The target is a type II toxin-antitoxin system RelE/ParE family toxin from the Chryseobacterium group.

Target sequence: MFQIEWSVTASKQRAIALEFWIEHNKSQTYSKKIFKESLRFEKLLVKNPFLGQITDFYEVRRVLILKNFSMYYKILNNLILIVAFRDNRRNPNNLEIDK

Starting nanobody, numbered sequentially along the chain: DVQLQASGGGSVQAGGSLRLSCVASQNMSLPYRSGWYRQVPGSQRERVALIVLTLSSSAGSVEGRFTISRDNAKNSIYLQMNNLKPEDSAVYYCRAIDNGDYWGQGTQVTVSS

Backbone model:
């Protein structure tokens, strides 16, 4: 059975995205939706690790969350490691992935 | 160096409640991600609760009985555990992520029938 982990980088990137939309909207509603969808995709990836599209990064796949966010991951034996989380509208070309 | 100190475990009868505490040794940026995990010997650790900023979630396996919270003034996170069942018996570990990934030493919870 696959396990889910998040890198420090991906954890920070998600938190920054959630914080931005709370401040921008003066409401938690959209960020709650982003957060819940990221957790739903954890469950989907455990059931189907190859769900995401292959990317130009070696052995990195991605899934789209609410059309506007990308969750990037690697498959390592029985581990799915979330390596990056990007707000595609705000940072379309600035992707950092932990090695 | 940041150290996480977990406490509040113990023995309780089924149906009882416990509150676990996890205090950081110094002021750290706990808002990125904090959580509680549990482990029974011979099994992998299971995430039972997660908090990111003001947003929290608990695992389906705990059936809404556990609530994570954070007190930034005390550099602490908590796990309120209600209506405890024998299958909740485990070592409970806190975890916090800011610029690093830190784990507490664990606190034993034992729930008897």
């Amino acid at each position: 059975m696959f396990q889910i982990e998040w890198s420090v980088t991906a954890s920070k990137q998600r938190a920054i995205a959630l914080e931005f939309w709370i401040e921008h909207n003066k409401s938690q509603t959209y960020s709650k939706k982003i957060f819940k969808e990221s957790l739903r995709f954890e469950k989907l990836l455990v059931k189907n690790p190859f769900l995401g599209q292959i990317t130009d990064f070696y052995e990195v796949r991605r899934v789209l969350i609410l059309k506007n966010f990308s969750m990037y991951y690697k498959i390592l034996n029985n581990l799915i490691l979330i390596v990056a989380f990007r707000d595609n509208r705000r940072n379309p070309n600035n992707l950092e992935i932990d090695k | 160096d940041v150290q996480l100190q977990a406490s509040g475990g113990g023995s309780v009868q089924a149906g009882g409640s416990l509150r676990l505490s996890c205090v950081a040794s110094q002021n750290m940026s706990l808002p990125y991600r904090s959580g509680w995990y549990r482990q029974v010997p011979g099994s992998q650790r299971e995430r039972v609760a997660l908090i990111v900023l003001t947003l929290s979630s608990s695992a389906g396996s705990v059936e809404g009985r556990f609530t994570i919270s954070r007190d930034n003034a005390k550099n602490s996170i908590y796990l309120q555990m209600n209506n405890l069942k024998p299958e909740d018996s485990a070592v409970y570990y806190c975890r916090a992520i800011d610029n690093g990934d830190y784990w507490g030493q664990g606190t034993q919870v034992t729930v008897s029938s």

Every structure and binding outcome here is a prediction from computed models of the complex, with nothing measured.

## Variant 1: V52T

What happens when V52T puts a hydroxyl into the binder's CDR2?

Prediction: The variant is expected to be a much weaker binder. V52 rests against the target's A15, L18 and F35, whereas with threonine the complex cannot be modelled reliably. The two side chains are similar in size, so the likely problem is a polar group in a hydrophobic patch.

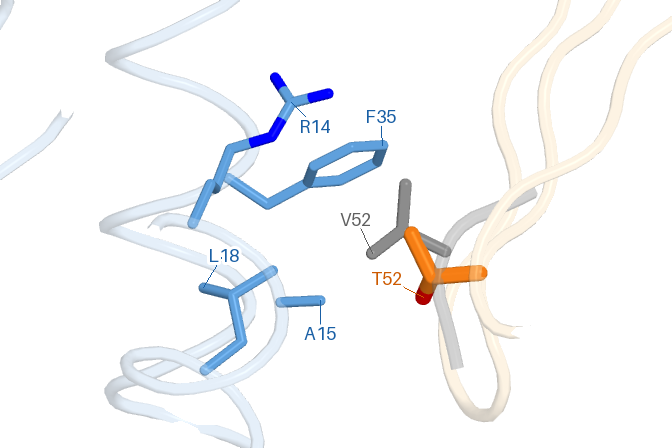
V52T laid onto the earlier pose near target R14, A15, L18 and F35, with the old side chain gray, the new one orange and target residues blue. In every panel, a dashed line is a polar contact in that particular model; the text counts only contacts that most of the models share.

## Variant 2: Y32N

How does a small amide compare with a ring in CDR1, in Y32N?

Prediction: The modelled interaction gets weaker. Y32 lies against the target's K12 and A15, but asparagine reaches only A15. Binder L55 gains contact with target L18, apparently too little to compensate.

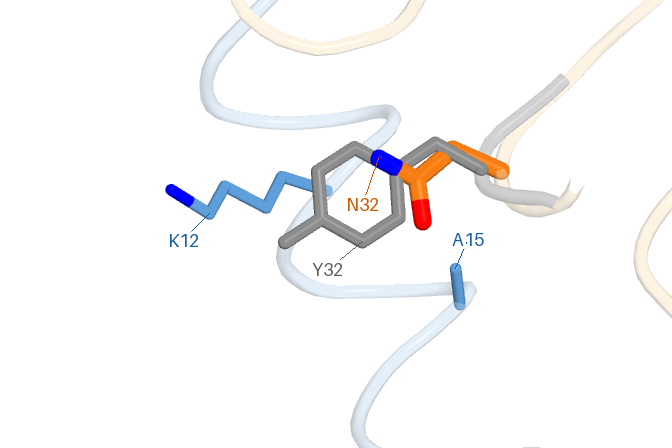
Y32N beside target K12 and A15.

## Variant 3: L50F

What does the extra bulk of L50F do in CDR2?

Prediction: It is predicted to diminish binding sharply. L50 touches the target's F35, and phenylalanine leaves the binder without a dependable placement. Two aromatic rings can pair well, but there may be no room for that here.

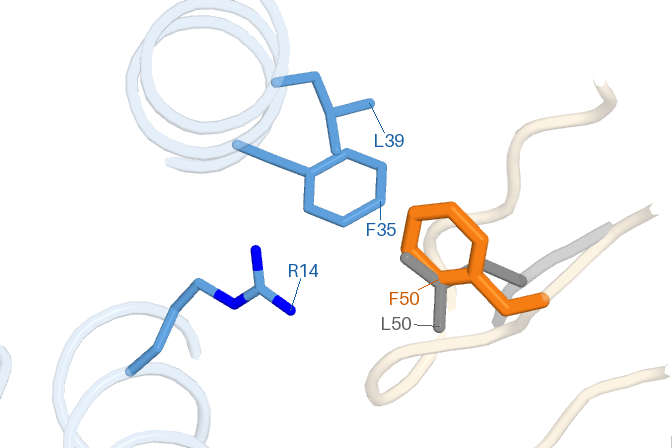
L50F near target R14, F35 and L39.

## Variant 4: V52L

And if position 52 stays hydrophobic but grows, with V52L?

Prediction: This variant is far inferior by the score. Valine's fit against target A15, L18 and F35 gives way to an uncertain binding arrangement. Taken with threonine, this suggests that the site needs both valine's compact shape and its nonpolar surface.

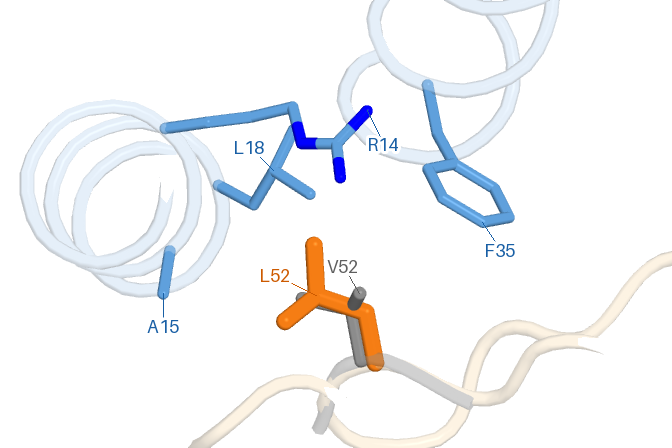
V52L near target R14, A15, L18 and F35.

## Variant 5: L55F

How does a ring fare further along CDR2, in L55F?

Prediction: The swap is predicted to boost binding. Leucine touches the target's S31, K32 and F35; phenylalanine keeps all three and adds L18, I22 and Q28. The broad ring seems to fill space between helical stretches that leucine leaves open. This variant becomes the current lead.

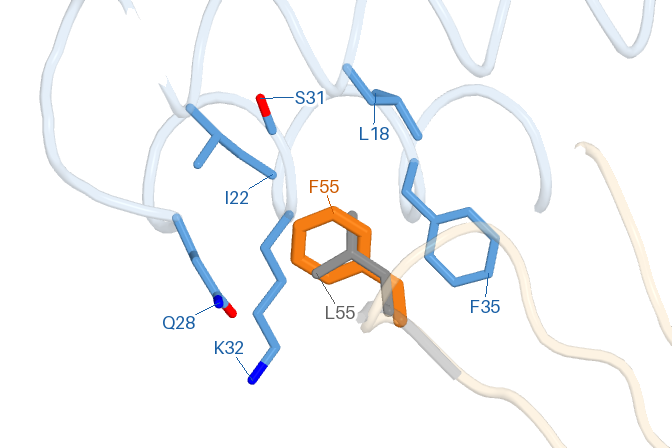
L55F among target L18, I22, Q28, S31, K32 and F35.

## Variant 6: F55I

What follows if F55I trades that ring for a branched chain?

Prediction: The modelled interaction gets much weaker. Isoleucine retains target S31, K32 and F35 but gives up L18, I22 and Q28, the very contacts phenylalanine adds. Hydrophobicity alone appears insufficient without the reach.

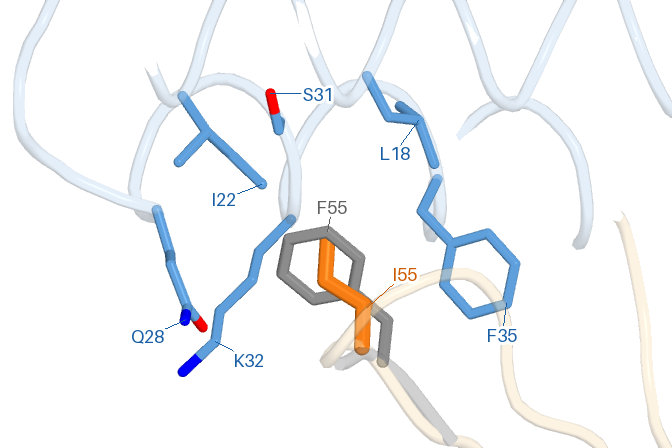
F55I among target L18, I22, Q28, S31, K32 and F35.

## Variant 7: L53I

Does moving a branch point matter in the CDR2 swap L53I?

Prediction: It is predicted to be harmless, with no clear gain. Isoleucine keeps leucine's contacts with target L18 and E19 and also touches A15. This spot seems to accept either shape, and the current lead keeps L53.

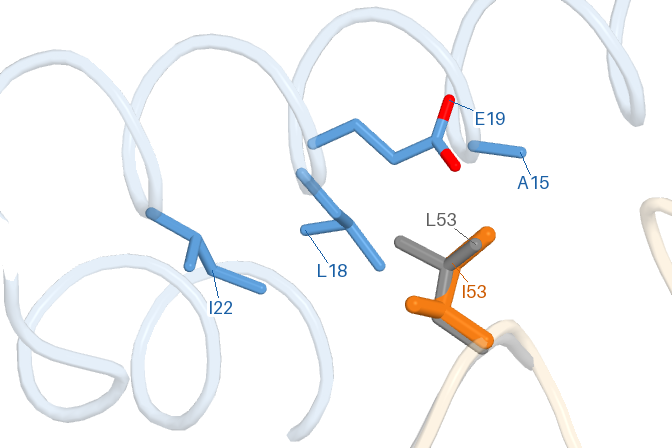
L53I near target A15, L18, E19 and I22.

## Variant 8: Y32M+F55W

What comes of changing two aromatic positions at once, in Y32M+F55W?

Prediction: The pair is predicted to be very harmful. In the current lead, Y32 covers target S11, K12 and A15, and F55 fills the site between L18 and F35; the variant has no trustworthy binding geometry. Tryptophan may be too large, or methionine a poor substitute for a ring, but the two effects cannot be separated.

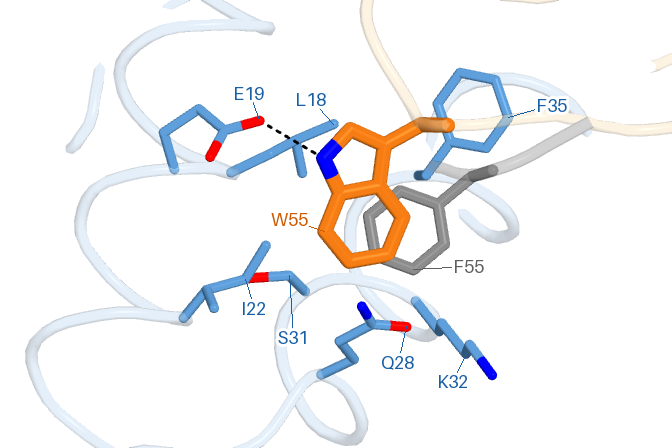
F55W near target L18, E19, I22, Q28, S31, K32 and F35.

## Variant 9: Y32D

What does Y32D do by placing an acid near the target's K12?

Prediction: The variant is expected to be a weaker binder. Aspartate forms no lasting contact with the target, so tyrosine's coverage of S11, K12 and A15 disappears, although binder R33 picks up S11. A nearby opposite charge does not guarantee a salt bridge, and aspartate may simply be too short.

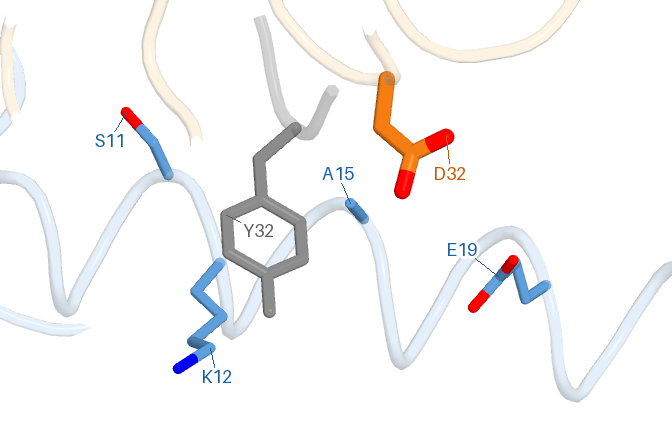
Y32D near target S11, K12, A15 and E19.

## Variant 10: L53F

How does position 53 respond to a ring, with L53F?

Prediction: The swap is predicted to diminish binding greatly. Phenylalanine keeps target E19 but exchanges L18 for I22. Binder V52 gains contact with target R14, while binder T54 loses its hydrogen bond to Q28. The bulk probably shifts the loop out of its preferred seat.

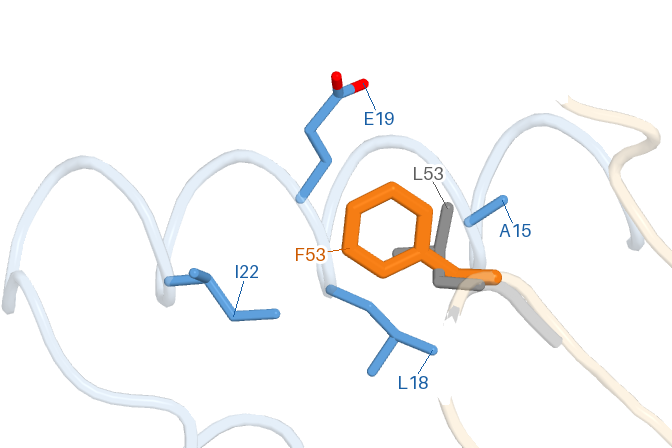
L53F near target A15, L18, E19 and I22.

## Variant 11: S57D

What is the effect of a negative charge in CDR2, through S57D?

Prediction: The variant is superior by the score. Serine touches only target F35, while aspartate also reaches L39, though the binder's framework Q44 loses a hydrogen bond to target Q3. The added contact may help, but no salt bridge appears and the contacts only partly explain the gain. S57D joins L55F in the current lead.

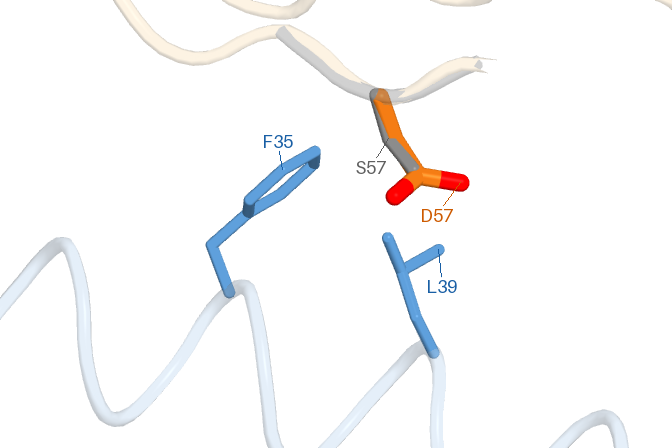
S57D beside target F35 and L39.

## Variant 12: S56T

What difference does one more methyl group make next door, in S56T?

Prediction: The modelled interaction is essentially unchanged. Serine and threonine both only graze the target's F35, so the methyl probably has little to bury itself against. S56 stays.

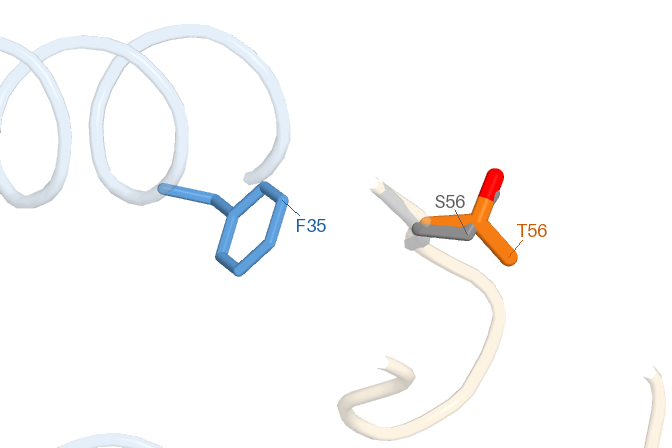
S56T near target F35.

## Variant 13: M28I

How does M28I, early in CDR1, affect the complex?

Prediction: It is predicted to be neutral. Neither side chain holds a contact with the target. Elsewhere, target S11 passes from binder Y32 to R33, and binder N99 gains a hydrogen bond to target K12, with no evident net benefit. The swap is not kept.

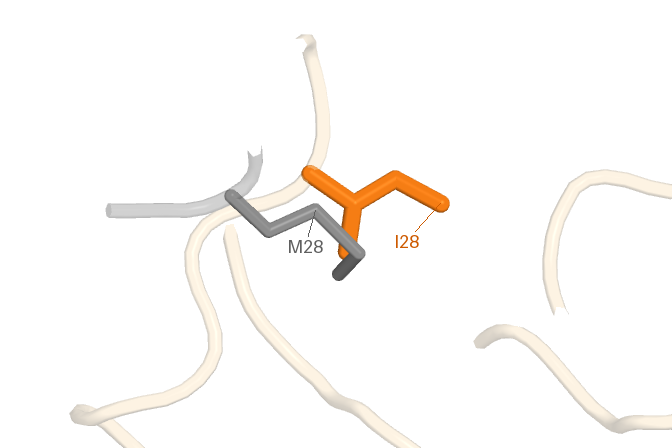
M28I, with no target residue close enough to be drawn.

## Variant 14: Y32L

How does a nonpolar chain compare with tyrosine, in Y32L?

Prediction: This variant is inferior by the score. Leucine keeps target K12 and A15 but misses S11. Binder L50 gains contact with target L39, and binder D57 forms a salt bridge to K36, yet these do not offset the change. Like asparagine and aspartate, leucine may lack the broad, flat surface that suits this position.

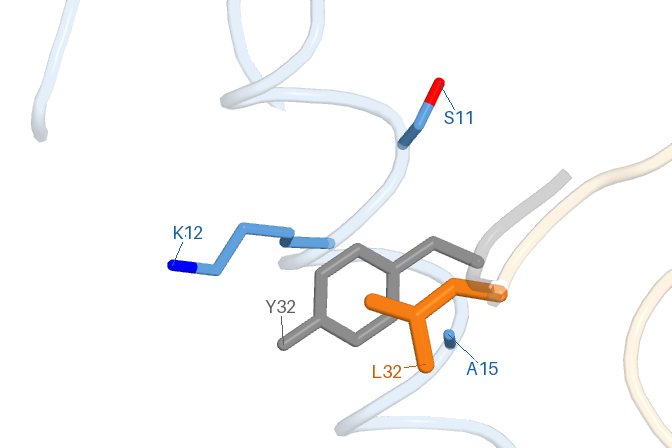
Y32L beside target S11, K12 and A15.

## Variant 15: Y32R+N99H

What happens when Y32R+N99H alters CDR1 and CDR3 together?

Prediction: The combination is predicted to be harmful. Arginine retains target K12 and A15 and forms a salt bridge with E19, but drops S11. Histidine, like asparagine, only brushes target V8, and binder R45 loses a backbone hydrogen bond to target Q3. Losing tyrosine fits the earlier pattern, though neither swap can be blamed alone.

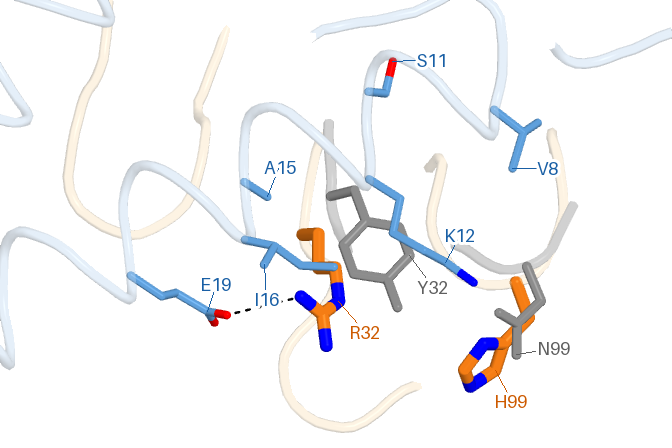
Y32R+N99H near target V8, S11, K12, A15, I16 and E19.

## Variant 16: P31R+L53V

What about arginine in CDR1 with a shorter side chain in CDR2, in P31R+L53V?

Prediction: The variant is expected to be a stronger binder. P31 has no stable target contact, whereas R31 lies against target E19 and forms a salt bridge with it. V53 preserves the contacts that leucine makes in the current lead, with target A15, L18 and E19.

Elsewhere, binder R33 takes over target S11 from Y32, V52 meets target R14, and Q44 regains its hydrogen bond to Q3 as R45 loses its own. Reaching E19 while keeping tyrosine is a plausible reason for the gain, but neither swap is tested alone. Both are carried forward.

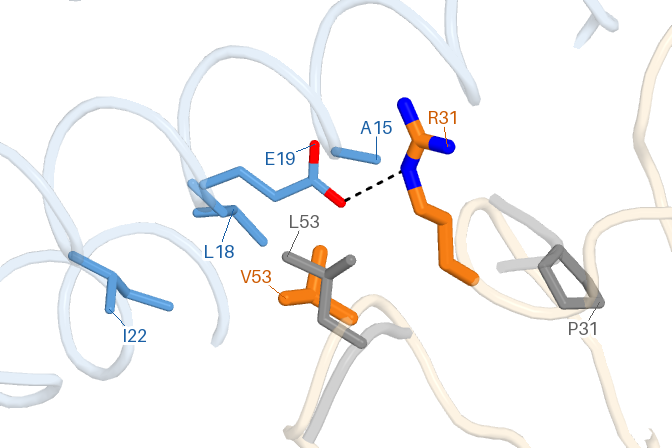
P31R+L53V near target A15, L18, E19 and I22.

## What the target asks of a binder

The best design overall carries P31R+L53V+L55F+S57D. Its interface is modelled with confidence, and it is expected to be a much stronger binder than the starting nanobody.

Final sequence: DVQLQASGGGSVQAGGSLRLSCVASQNMSLRYRSGWYRQVPGSQRERVALIVVTFSDSAGSVEGRFTISRDNAKNSIYLQMNNLKPEDSAVYYCRAIDNGDYWGQGTQVTVSS

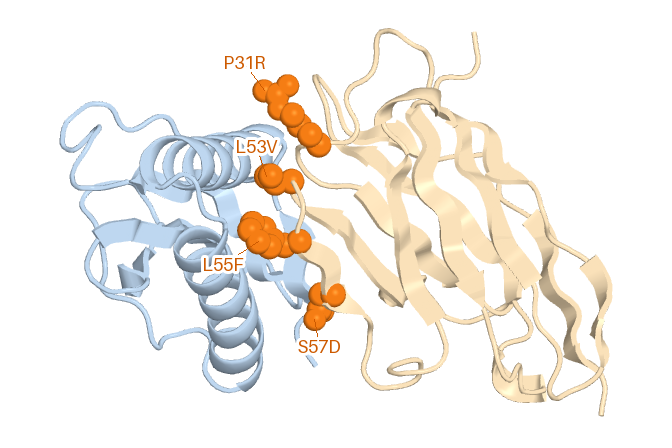
The whole final complex, with the target pale blue, the binder pale orange and side chains that differ from the start as orange spheres.

The predictions favor a closely fitted CDR2 over the target's helical patch around L18 and F35. Binder position 55 does best with phenylalanine, which spans the patch, while L50 and V52 suit tighter spots. Position 53 accepts leucine or isoleucine, and valine alongside R31. T54 supplies a hydrogen bond to target Q28, and aspartate is favored over serine at 57.

In CDR1, the predictions favor tyrosine at 32, against target K12 and A15, with arginine at 31 reaching E19 as part of a paired swap. The binder's R47 and R95 form salt bridges with target E42 and E5, and I97 covers V8 and S11, although none of these positions is varied.

The models argue against rings at binder positions 50 and 53, a polar or longer side chain at 52, and giving up the ring at 32 or 55. The conservative swaps at 28 and 56 offer little. A new salt bridge is not enough on its own, and appears most useful when the existing fit is preserved.